# Reading a nanobody interface on a DUF1653 protein

The binder covers two neighboring loops and the strands beside them on a DUF1653 domain-containing protein from Faecalibaculum rodentium, a surface that mixes aromatic and positively charged side chains. The structures and binding effects described here are computed predictions, not experimental measurements.

Target: MKRELHVGRGYKHFCGKTYIPQKVVRNADNPEQLMVVYCYPNAGEWWVRSLDEFMSEVDHDKYPYVKQKYRFECAEDEEQE

Starting nanobody: QVQLVESGGGLVQAGDSLRLSCAASGRLSDDYIIAWFRQAPGKEREFVAAIDLSDGDLYYADSVRGRFTISKDNAKNTVNLRMNSLKSEDTAIYYCAAINLKAEYSDERNDMAQYWGQGTQVTVSS

Modelled complex:
Amino acid sequence: MKRELHVGRGYKHFCGKTYIPQKVVRNADNPEQLMVVYCYPNAGEWWVRSLDEFMSEVDHDKYPYVKQKYRFECAEDEEQE
Amino acid sequence: QVQLVESGGGLVQAGDSLRLSCAASGRLSDDYIIAWFRQAPGKEREFVAAIDLSDGDLYYADSVRGRFTISKDNAKNTVNLRMNSLKSEDTAIYYCAAINLKAEYSDERNDMAQYWGQGTQVTVSS
Repeated sequence: MKRELHVGRGYKHFCGKTYIPQKVVRNADNPEQLMVVYCYPNAGEWWVRSLDEFMSEVDHDKYPYVKQKYRFECAEDEEQE
Repeated sequence: QVQLVESGGGLVQAGDSLRLSCAASGRLSDDYIIAWFRQAPGKEREFVAAIDLSDGDLYYADSVRGRFTISKDNAKNTVNLRMNSLKSEDTAIYYCAAINLKAEYSDERNDMAQYWGQGTQVTVSS
């Protein structure tokens, strides 16, 4: 099942931090590419990443000790079958 | 506040064995993964082996699988890396790291490690 991005909800990155997506925007140089603008809750970190990469799986060859399936996981994802 | 100190490095010949130890000065909770990384001159730091203290799961890079063994010594509060059948390609500075994937201050740029040791040199001559 394809995952859906939930703006405003907490997404736990596999590094341990929880980030909150704020907006989905277009890349002006490639408008078919959607980008996710997200932040760490204390306003010190703002990041942008493609939607595809935000929703993608962890590279377990690089991080074999990470058990989390997706690079960013939301609690709602755990409730899906 | 955890300090990690590596020991056991040295100069050895190809085919020899070495044992590295990572001693922790503070209590390591079951939330930590203790990992070894290495960095050869001119190369990026690379993962070697890890033990997940919460469940005892072990992880190895393909380049060392079957030759290196990671284990925890509870009596000494150390994590050890037994390195057998050493090759010249294993020459590097070896770093011990403590990774807490539940802590909010870990980040991807430091391989998610909260604490790093200072490193111990392993040199394998042919």

Numbering runs sequentially along each chain, without an antibody numbering scheme. At the start, the binder's I33, F47, Y59 and I99 gather around target Y65, three CDR2 aspartates pair with target K67, and the CDR3 loop reaches the region around target F14 and C15. Every mutation is in the binder, and each mutant is made from, and compared with, the best design so far.

## 1. D55Y/D107E

In CDR2, D55 forms a salt bridge with target K67; in CDR3, D107 grazes target C15. Computed binding goes down, and the mutant cannot be placed with confidence. Losing a charge pair may contribute, but the two mutations cannot be judged separately.

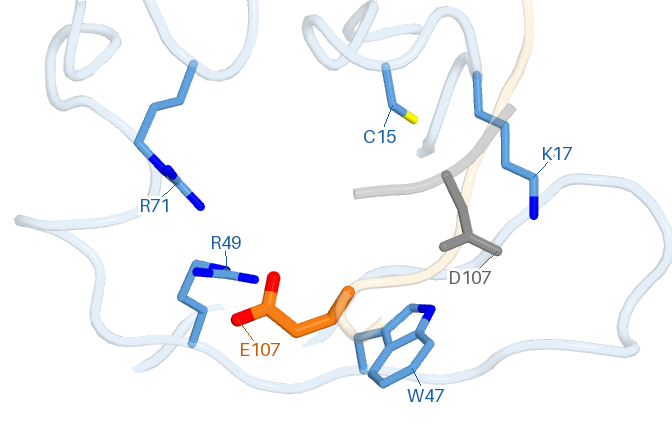
D107E overlaid on the earlier pose near target C15, K17, W47, R49 and R71, with the old side chain gray, the new one orange and target residues blue. Throughout, dashed lines are the polar contacts of just the one model drawn; only those that persist from model to model count as bonds in the text.

## 2. Y59N/I99F

Y59 in CDR2 rests against target P64 and Y65, and I99 in CDR3 also meets Y65. The calculation disfavors the pair and finds no reliable pose. Shrinking one neighbor of Y65 while enlarging another may spoil the fit around its ring.

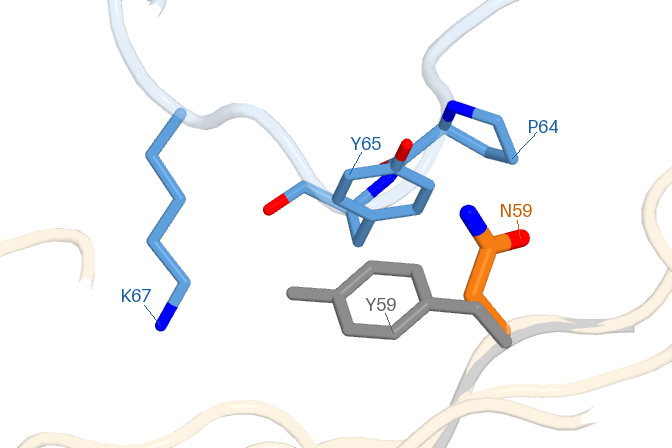
Y59N overlaid on the earlier pose, with target P64, Y65 and K67.

## 3. E104G

E104 in CDR3 lies against target Y40 and hydrogen-bonds to it. Computed binding goes up, making this the best design so far. G104 only brushes target C15, G16 and K17, while binder Y59 gains a hydrogen bond to target K67. Glycine probably lets the loop settle closer, which seems worth more than the Y40 contact.

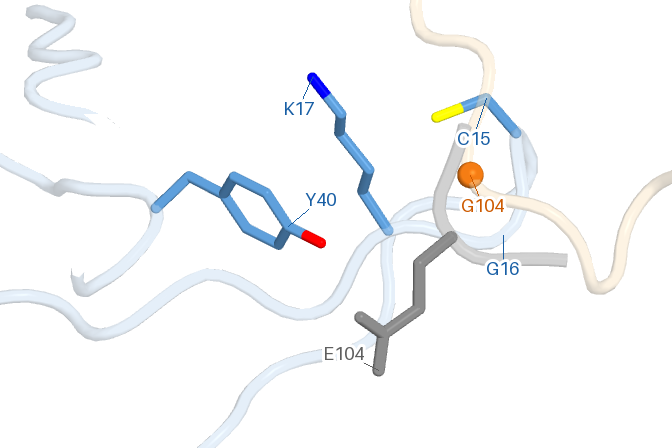
E104G beside target C15, G16, K17 and Y40.

## 4. S106Q

S106 in CDR3 makes only glancing contact with target C15. Computed binding is essentially unchanged, so serine stays. Q106 reaches target H13, Y19, Y38 and W47 and hydrogen-bonds to Y38 and R49, while binder G104 gains a backbone bond to C15. The cost of burying a flexible polar side chain may offset these contacts.

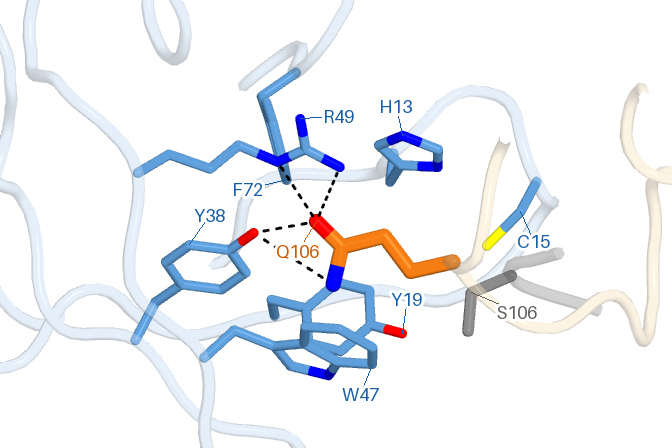
S106Q among target H13, Y19, Y38, W47 and R49.

## 5. A103G/D111Y

In CDR3, A103 has no lasting target contact, and D111 hydrogen-bonds through its backbone to target Y65. The calculation strongly favors this mutant, and both mutations are kept. G103 forms a backbone-to-backbone hydrogen bond with target C15. Y111 retains the Y65 bond and leans on target K62, although binder M112 leaves target Y63. A closer backbone fit and the added packing could each contribute.

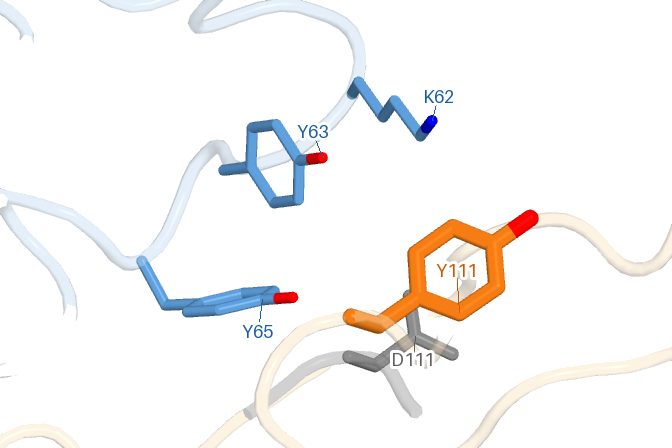
D111Y with target K62, Y63 and Y65.

## 6. D107S

D107 now has no steady contact with the target. Computed binding falls, and the mutation is set aside. Serine makes no steady contact either, but the loop's backbone bond to target C15 moves from G103 to G104, and binder E108 loses a salt bridge to target R49. The effect appears indirect, through loop shape in this particular sequence.

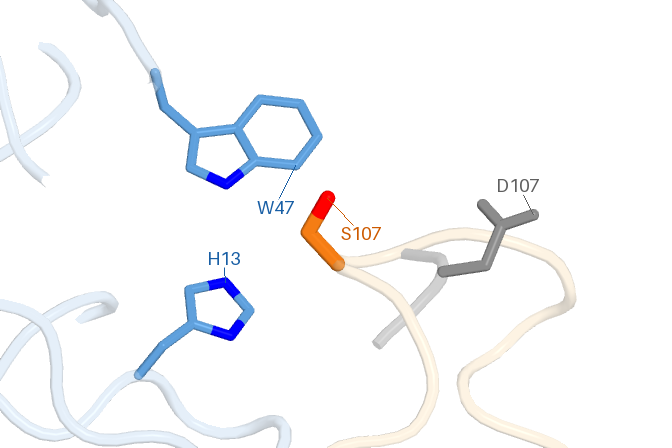
D107S near target H13 and W47.

## 7. S106F/M112G

S106 sits against target C15, and M112, also in CDR3, against F14 and C15. This pair is strongly disfavored by the calculation. F106 spreads over target H13, F14, C15 and Y63, G112 has no steady contact, and binder G103 loses its bond to C15. The bulky ring may displace the loop, though its effect is not isolated.

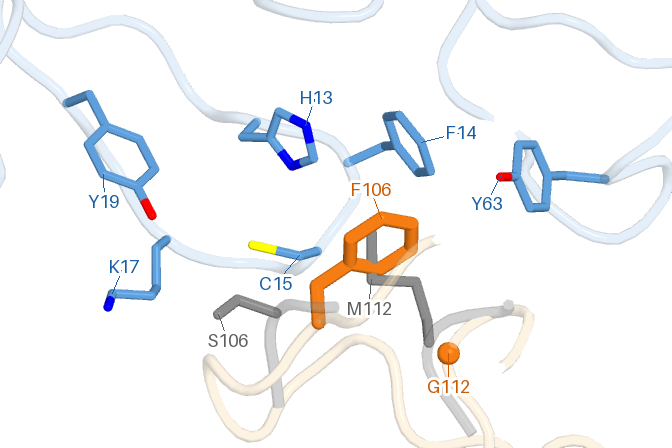
S106F and M112G, with target H13, F14, C15 and Y63.

## 8. D57E/I99L

D57 in CDR2 pairs with target K67, and I99 contacts target Y65. Computed binding drops sharply. Both replacements keep those interactions, while binder G103 and S106 lose hold of target C15 and G104 bonds to it instead. The contacts do little to explain so large a drop; even conservative substitutions may upset the geometry.

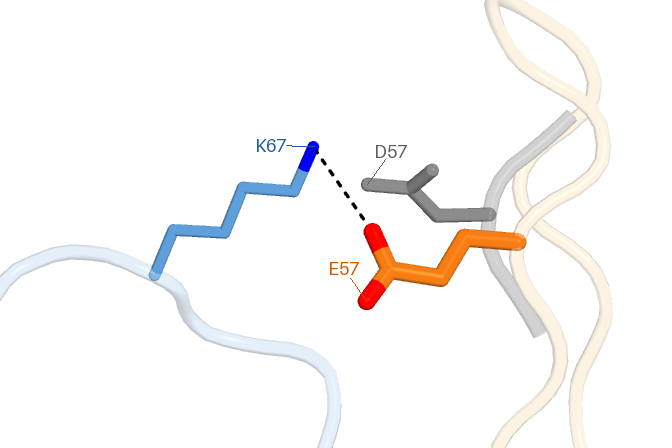
D57E with target K67.

## 9. Y105E

Y105 in CDR3 just grazes target C15. The calculation disfavors the change, so tyrosine stays. E105 finds no steady partner, and the backbone bond to C15 again passes from binder G103 to G104. In this sequence, the loop apparently cannot bring the new charge anywhere useful.

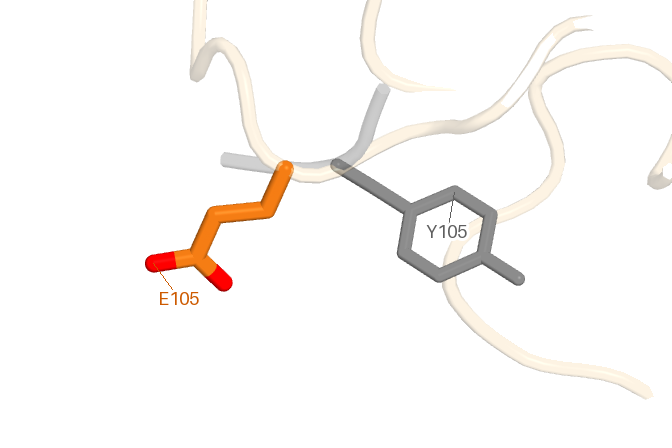
Y105E, with no target residue close enough to draw.

## 10. L101G

L101 in CDR3 makes a hydrophobic contact with target V66. Computed binding goes down steeply. G101 merely skims target C15 and the pose shifts, separating binder Y59 from target P64 and bringing binder Y105 onto target E45 and W47. Leucine probably helps hold the loop in register.

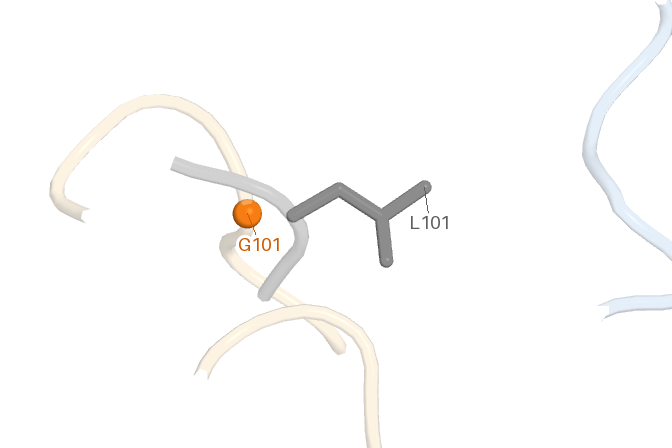
L101G with the old binder overlaid on the new pose and no target residue close enough to draw.

## 11. D107S/M112G

D107 lacks a steady target contact, while M112 lies against target F14 and C15. Together these mutations are favored by the calculation and give the best design so far. Both new residues only brush C15, and binder framework residue F37 gains contact with target Y65. Yet G103 loses its C15 bond, and binder D62 comes close to the like-charged target D61.

The contacts do not readily explain the gain. Since D107S alone is disfavored, removing methionine seems to matter, perhaps by giving the loop room to rearrange.

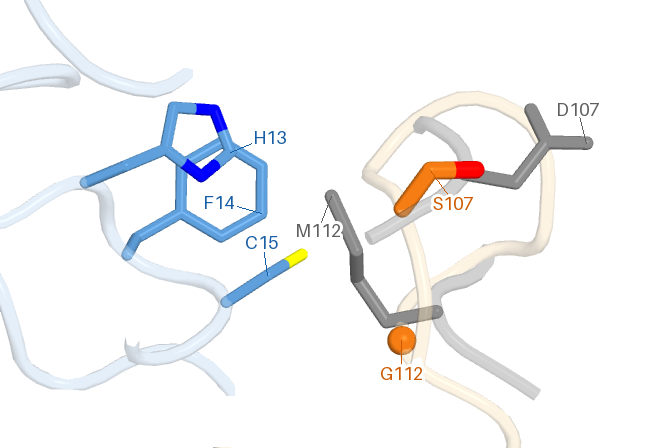
M112G and D107S near target H13, F14 and C15.

## 12. E108F

E108 in CDR3 forms salt bridges with target R49 and R71, hydrogen-bonds to H13, touches F14 and bonds through its backbone to Y63. Computed binding falls sharply. F108 keeps the backbone bond and contacts target F14, C15 and Y63. Hydrophobic packing evidently cannot replace a carboxylate placed between two arginines.

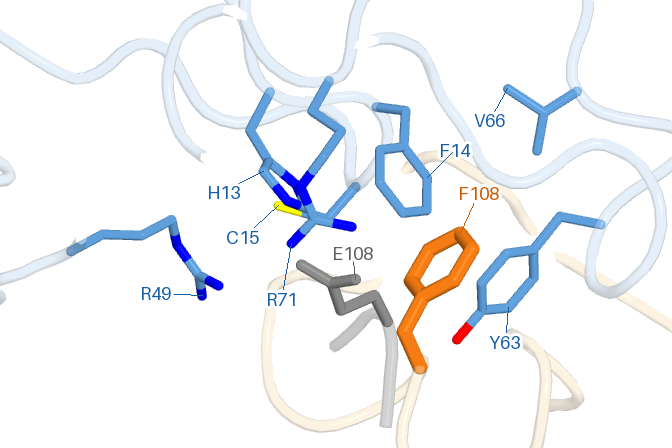
E108F among target H13, F14, C15, R49, Y63 and R71.

## 13. D57T/G104Y

D57 pairs with target K67, and G104 shares a backbone hydrogen bond with target C15. The calculation disfavors this mutant. T57 loses the salt bridge, though binder D52 picks one up, and Y104 trades the C15 bond for packing on target K17 and Y40. Either loss could be responsible.

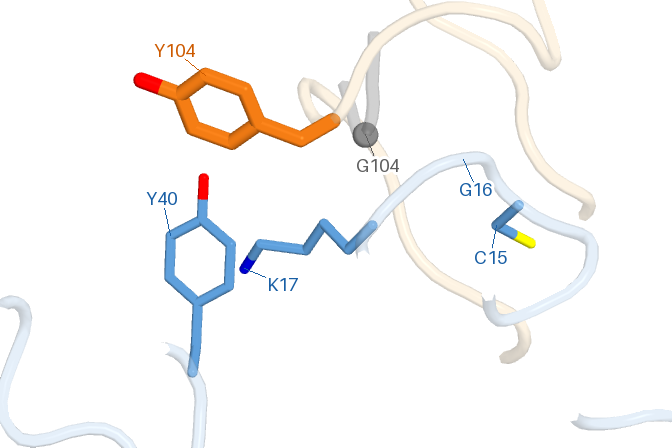
G104Y with target C15, G16, K17 and Y40.

## 14. G112D

G112 lightly touches target C15. Computed binding goes down by a large margin. D112 has no steady partner, and the binder loses both F37's contact with target Y65 and L101's with target V66. A carboxylate probably fits poorly beside this largely nonpolar patch and disturbs its neighbors.

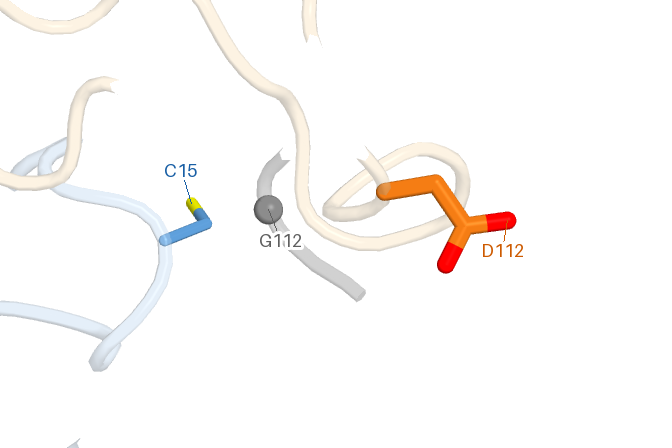
G112D near target C15.

## 15. I33V/G104E

I33 in CDR1 contacts target Y65, and G104 bonds to the backbone of target C15. The pair is disfavored by the calculation. V33 still reaches Y65, while E104 regains its hydrogen bond to target Y40 but gives up the C15 bond. This agrees with mutant 3, although the smaller valine may share the cost.

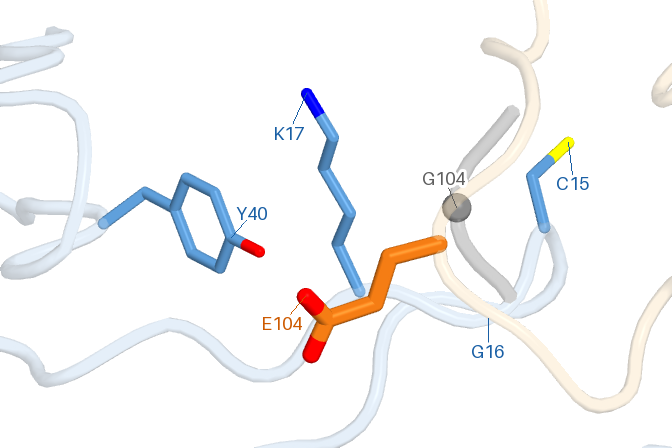
G104E beside target C15, G16, K17 and Y40.

## 16. Y105E

Y105 still only grazes target C15, now in a loop carrying S107 and G112. Computed binding goes up, and the mutation is carried forward. E105 nestles among target H13, Y19, Y38 and W47, forming a salt bridge with R49, a hydrogen bond to Y38 and a backbone bond to Y19. Binder K102 and G103 also gain backbone bonds to C15.

The same mutation is disfavored in mutant 9. The intervening changes at 107 and 112 presumably let the loop deliver glutamate to this pocket.

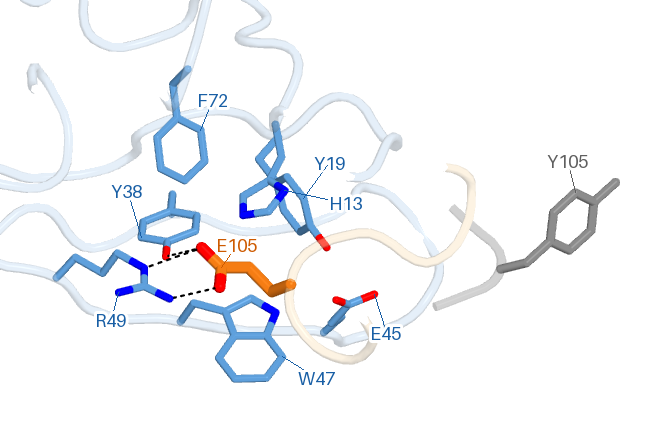
Y105E with the old binder overlaid on the new pose, among target H13, Y19, Y38, W47 and R49.

## 17. G104F

G104 is hydrogen-bonded to the backbone of target C15. The calculation strongly disfavors phenylalanine here. F104 hardly touches target C15 and K17, binder K102 and G103 lose their C15 bonds too, and E105 leaves target H13. This single mutation suggests that the close backbone fit depends on glycine.

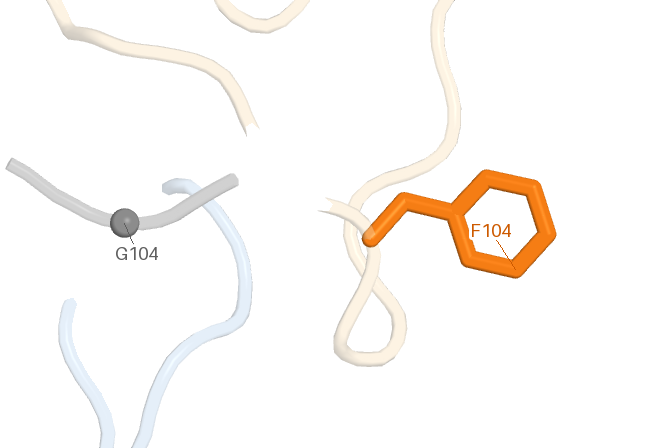
G104F with the old binder overlaid on the new pose and no target residue close enough to draw.

## 18. Y111R

Y111 rests on target K62 and Y63, with a backbone bond to Y65. Computed binding holds about level, and tyrosine is retained. R111 preserves these contacts and adds a hydrogen bond to the K62 backbone, perhaps offset by repulsion between the two positive side chains.

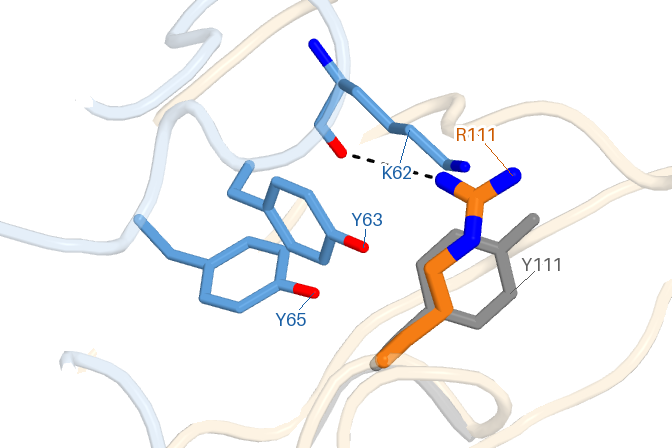
Y111R with target K62, Y63 and Y65.

## 19. G103A

G103 bonds to the backbone of target C15. Restoring alanine lowers computed binding. A103 has no steady contact, binder K102 and G104 also release C15, and E105 leaves target H13. Even a methyl group seems to hinder this conformation, supporting a role for A103G in mutant 5.

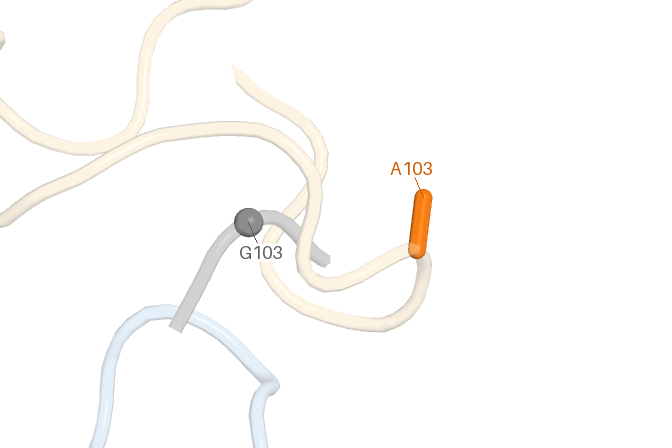
G103A with the old binder overlaid on the new pose and no target residue close enough to draw.

## What the predictions favor on this target

The best design overall is mutant 16, carrying A103G/E104G/Y105E/D107S/D111Y/M112G, all in CDR3. Its interface is confidently predicted, and its computed binding is far above that of the starting nanobody.

Final nanobody: QVQLVESGGGLVQAGDSLRLSCAASGRLSDDYIIAWFRQAPGKEREFVAAIDLSDGDLYYADSVRGRFTISKDNAKNTVNLRMNSLKSEDTAIYYCAAINLKGGESSERNYGAQYWGQGTQVTVSS

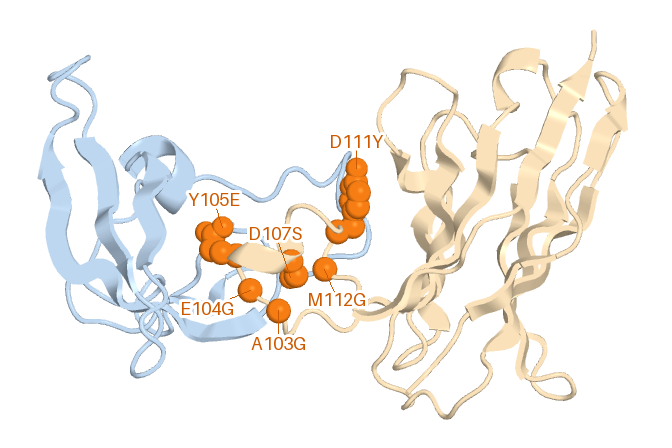
The final complex, with the target pale blue, the binder pale orange and side chains that differ from the start shown as orange spheres.

The predictions favor a hydrophobic cradle for target Y65, built from binder I33, F37, F47, Y59 and I99, with L101 against target V66 and the aspartates D55 and D57 facing target K67. Most substitutions in this region come in pairs, so individual requirements are uncertain, but none is favored.

In CDR3, they favor glycines at 103 and 104, which appear to let the backbone bond to target C15. They also favor two glutamates: E108 between target R49 and R71, and E105 in the aromatic pocket beside R49, the latter only with S107 and G112 in place. Position 111 accepts tyrosine or arginine, and 106 shows no gain from glutamine.

The changes to avoid are side chains at 103 or 104, aspartate at 112, loss of the leucine at 101 and an aromatic ring in place of E108. On this surface, the predictions favor a loop that fits closely and places its charges well over one that simply adds contacts.